Redesigning a nanobody against a Gimesia cupin domain protein

The target was a cupin domain-containing protein from Gimesia: MAIPHAESGTIIKIDPLKQKLSETKTHTLAKTDKLEIIRLVMKKGKEISPHSSPGPITVQCLEGRVQFSTQGKDLDMVPGNLTFLNGGETHSVKAIEDSSLLLTLQIMKH

The starting binder was this nanobody: QVQLVESGGGLVQAGGSLRLSCAASGSISMIISMGWYRQAPGKQRELVAAIDIFGDIEYADSVKGRFTLSRDNAKNTVYLQMNSLKPEDTAVYYCNVESSYNYWGQGTQVTVSS

The site lay mostly on the target's strands, where nonpolar I38, L40, M42, I48 and L103 sat alongside charged K31, E36 and K46, with H5 and T26 in loops. Numbering runs sequentially along each chain, not by an antibody scheme. Every structure here, and every gain, loss or tie, was computed rather than measured. Each round modified the best design so far, the parent.

We begin with D56E and E98N. The binder's D56, in CDR2, formed a salt bridge with target K46, and E98, in CDR3, formed one with target K25. The variant was predicted to bind far more weakly than the parent. It had no reliable pose, so longer reach at 56 and lost charge at 98 were only possible explanations.

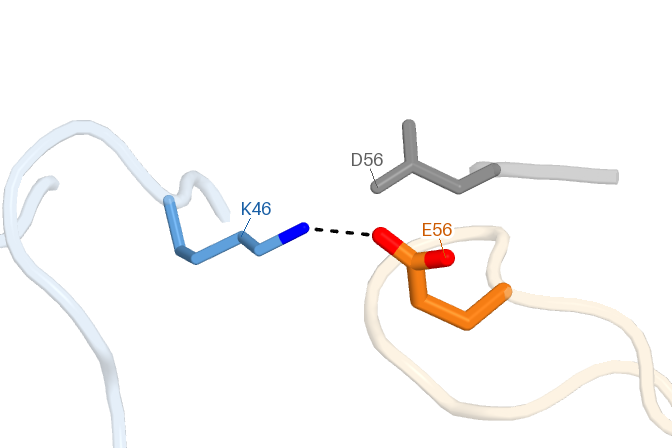
D56E beside target K46, with the old side chain gray, the new one orange and target residues blue. Here and below, any dashes link polar atoms that lie close in one sampled model; only those that persist from model to model count as bonds in the text.

Next came S29N and D56M. S29, in CDR1, hydrogen-bonded to target E36, while D56 paired with target K46. Swapping these in gave a far weaker predicted binder, with no dependable placement. Methionine cannot form a salt bridge, though the larger asparagine may also have mattered.

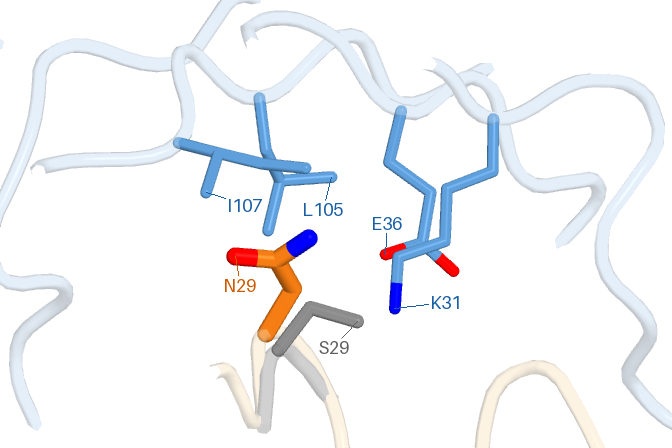
S29N near target K31 and E36, with the variant laid onto the earlier pose.

Round three combined I53L and S99A. I53, in CDR2, rested against target I48, and S99, in CDR3, grazed target T28. The model said the pair strengthened the interface. A99 still only grazed T28, but L53 reached target T26 and L40 as well as I48. Leucine branches farther from the backbone, which may have suited this patch, though neither substitution was tested alone. Both entered the parent.

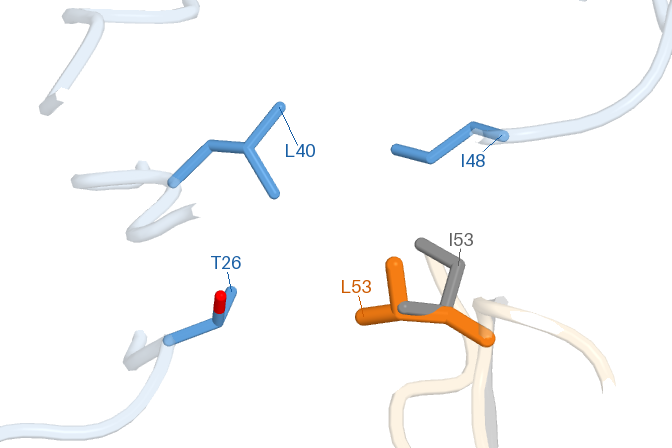
I53L with target T26, L40 and I48.

Then came F54N, at a CDR2 ring that lay against target M42, K46 and I48. With it applied, predicted binding was sharply reduced, and no convincing pose emerged. A small polar amide probably could not replace the ring's broad contact with nonpolar side chains and the lysine's hydrocarbon stem.

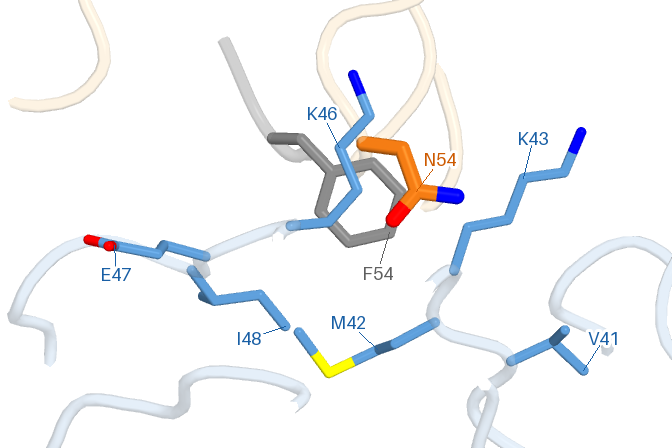
F54N with target M42, K46 and I48.

Round five brought M30W and Y103Q. M30, in CDR1, nestled against target I38 and L103, while the binder's Y103, in CDR3, brushed target K31. Predicted affinity fell steeply. W30 kept methionine's partners and added target L105, while Q103 made no lasting contact. These contacts did not explain so large a drop.

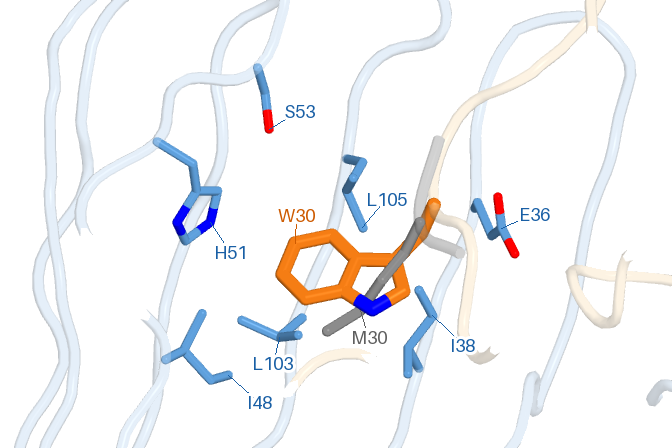
M30W with target I38, L103 and L105.

L53V and F54D followed, where the binder's leucine touched target T26, L40 and I48 and its phenylalanine covered target M42, K46 and I48. This variant was expected to bind much more weakly, and its placement was uncertain. Shortening one side chain and charging the other plausibly undermined the nonpolar packing.

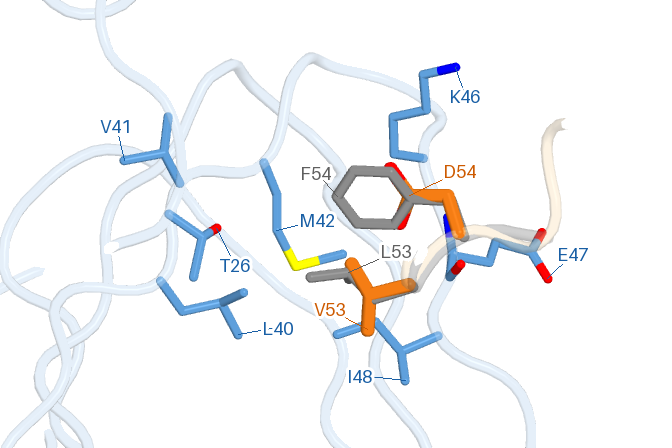
F54D and L53V near target T26, L40, M42 and I48, with the variant laid onto the earlier pose.

Round seven paired I32M with Y101R. I32, in CDR1, leaned on target T26, and Y101, in CDR3, on target H5. The swap produced a stronger predicted binder. M32 extended to target H27 and I38 while keeping T26, R101 only skimmed H5, and the binder's S29 now also packed against target E36. Methionine's reach was a plausible cause, but arginine's share was unknown. Both were carried forward.

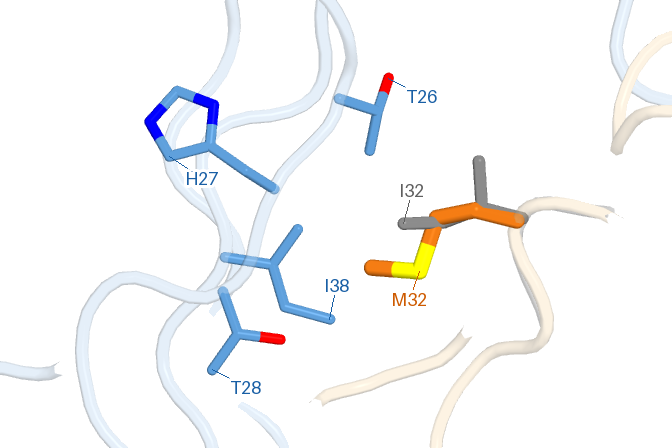
I32M with target T26, H27 and I38.

Next were G26L and S100T. The binder's G26, in CDR1, made no sustained contact. S100, in CDR3, touched target T28 and K31, hydrogen-bonded to K31 and made a backbone hydrogen bond to target H5. The model said the interface weakened greatly. L26 found no partner, and T100 kept K31 but lost T28 and the bond to H5, though it still touched that histidine. The binder's S27 also lost a backbone bond to K31, and S29 its packing on target E36. Either added bulk or the loss of glycine's flexibility could have shifted the loops.

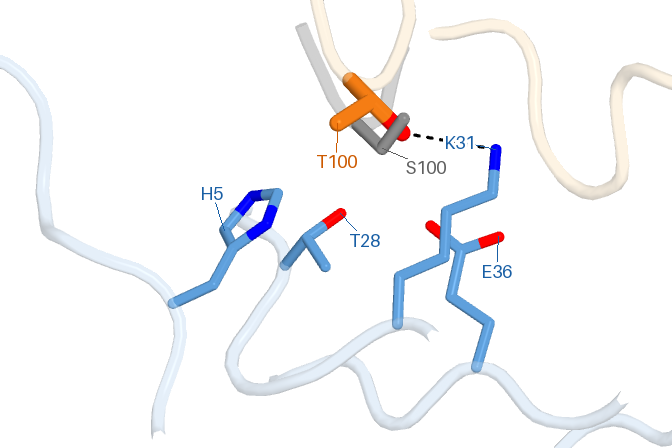
S100T with target H5, T28 and K31.

Round nine tried S27R, at the CDR1 serine whose backbone bonded to target K31. Binding was predicted to stay about the same. R27 preserved that bond, which needs no particular side chain, and added contact with target D33 and I107, apparently to little benefit. The parent kept serine.

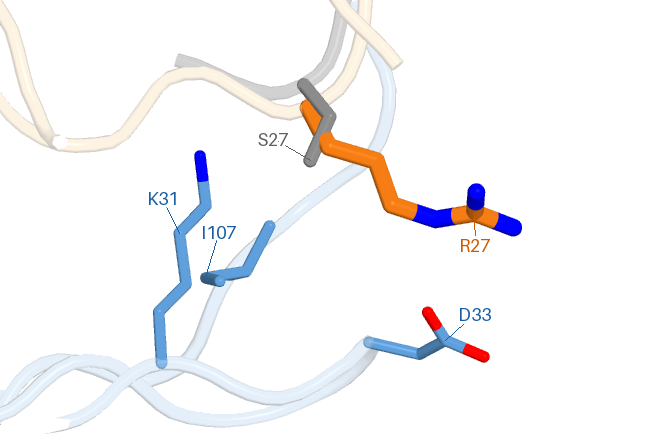
S27R with target K31, D33 and I107.

Then came S29R, where the binder's serine hydrogen-bonded to target E36 and sat against E36 and L105. Predicted affinity fell. R29 formed a salt bridge with E36, bonded to the backbone of target T32 and touched target I107, but it also pressed its positive charge close to target K31. That repulsion, and the loss of the binder's S27 bond to K31, may have outweighed the gains.

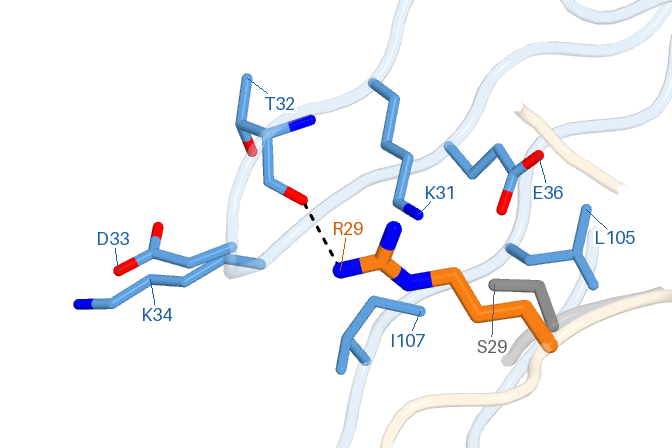
S29R with target K31, T32, E36 and I107.

Round eleven joined L53I to A99Y. The binder's L53 contacted target T26, L40 and I48, while A99 hardly met target T28. The variant was predicted to bind far more weakly. I53 retained only T26, and Y99 lay against target K31. The binder's S27 bond to K31 and S29 packing on target E36 disappeared. Poorer reach at 53 or crowding at 99 could have been responsible.

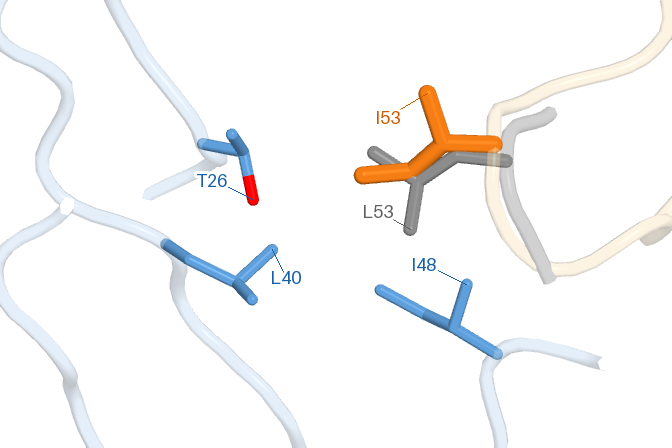
L53I with target T26, L40 and I48.

L53R and S100K came next, replacing that same leucine and the binder's serine that bonded to target H5 and K31. Swapping them in left a much weaker predicted binder with no trustworthy pose. Arginine probably suited the nonpolar patch poorly, and lysine may have been repelled by K31.

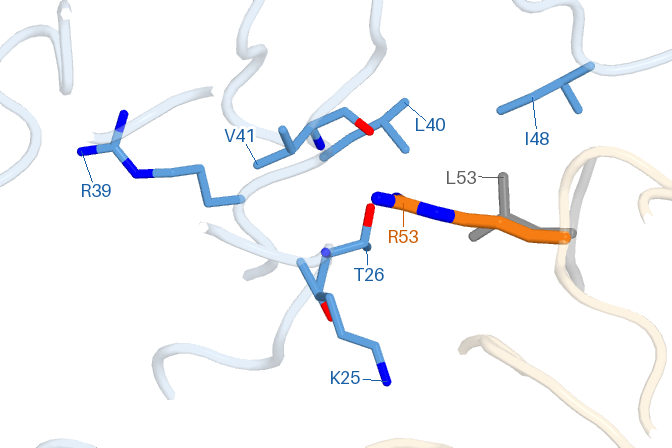
L53R near target T26, L40 and I48, with the variant laid onto the earlier pose.

Round thirteen applied L53N and F54E to the CDR2 pair covering target T26, L40, M42, K46 and I48. The model said the interface was greatly weakened, and it could not place the binder with confidence. Any attraction between glutamate and K46 seemingly failed to repay the lost nonpolar surface.

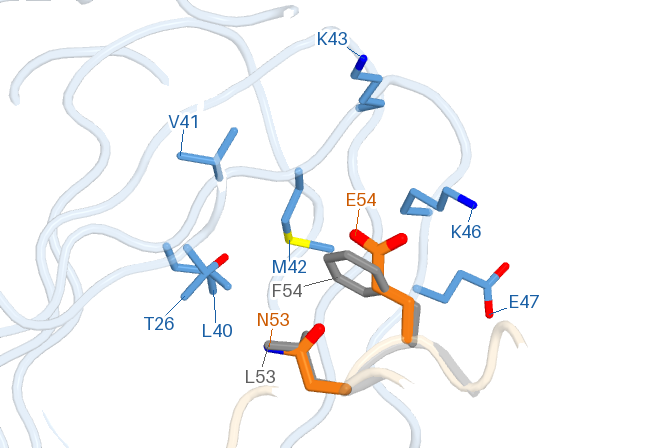
F54E and L53N near target L40, M42 and K46, with the variant laid onto the earlier pose.

Then came S27N and D56N, at the binder's backbone bond to target K31 and its salt bridge to target K46. With these applied, predicted binding was heavily reduced. N27 kept the bond and touched target I107, but N56 scarcely reached K46, and the binder's L53 slipped off target L40. Since position 27 had tolerated arginine, the lost charge at 56 was the likelier cause.

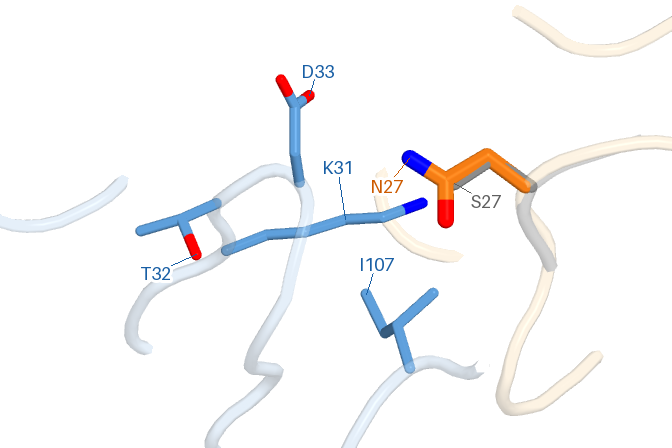
S27N with target K31 and I107.

Round fifteen tested M30L, where the binder's methionine met target I38 and L103. Predicted affinity held roughly steady. L30 kept I38 but not L103, suggesting that the latter contact was dispensable. Methionine stayed in the parent.

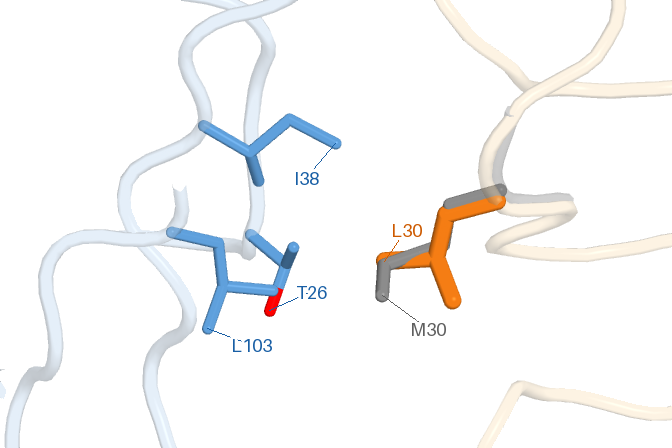
M30L with target I38 and L103.

F54L and E98N followed, removing the binder's ring from target M42, K46 and I48 and its acid from target K25. The variant was expected to bind far more weakly, and no reliable pose was found. Leucine may have been too small a substitute, but the lost salt bridge could equally have contributed.

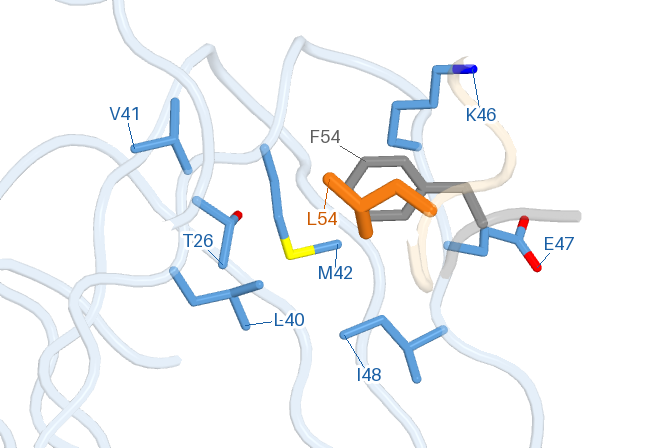
F54L with target M42, K46 and I48.

Round seventeen made M32F, where the binder's methionine lay on target T26, H27 and I38. Swapping it in gave a stronger predicted binder, which became the parent. F32 touched the same residues, so the gain may have come from a broader, more rigid side chain fitting them more snugly.

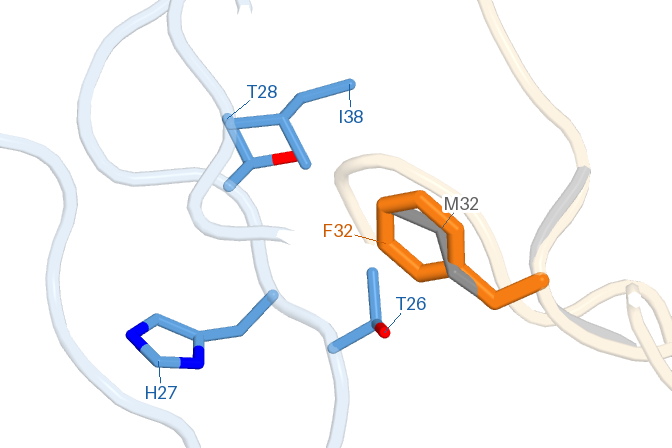
M32F with target T26, H27 and I38.

The best design thus carried I32F, I53L, S99A and Y101R, and was predicted to bind far better than the start, with a confidently modelled interface: QVQLVESGGGLVQAGGSLRLSCAASGSISMIFSMGWYRQAPGKQRELVAAIDLFGDIEYADSVKGRFTLSRDNAKNTVYLQMNSLKPEDTAVYYCNVEASRNYWGQGTQVTVSS

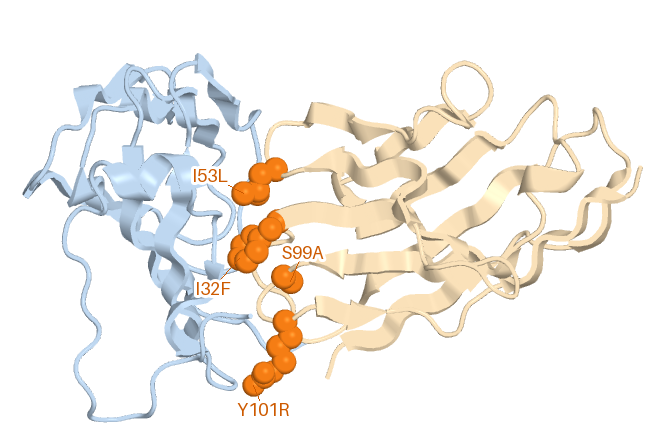
The final complex, with the target pale blue, the binder pale orange and side chains differing from the start as orange spheres.

So what did this target want? The predictions favored large nonpolar side chains on the binder: phenylalanine at 32 against target T26, H27 and I38, phenylalanine at 54 against target M42, K46 and I48, and methionine or leucine at 30 against target I38. Leucine was preferred at 53, although it was never isolated and touched only target T26 in the final model.

Around that packing, they favored serine at 29 for target E36, serine at 100 for target H5 and K31, and aspartate at 56 for target K46, the last two judged only from paired substitutions. Position 27 bonded through its backbone and tolerated arginine. A99 and R101, the latter resting on target H5, had no separately established benefit, and the bridge from the binder's E98 to target K25 was not among the final contacts. The predictions argued against polar replacements at 53 and 54, against removing the charge at 56, and against bulky positive side chains at 29 or 100, close to target K31.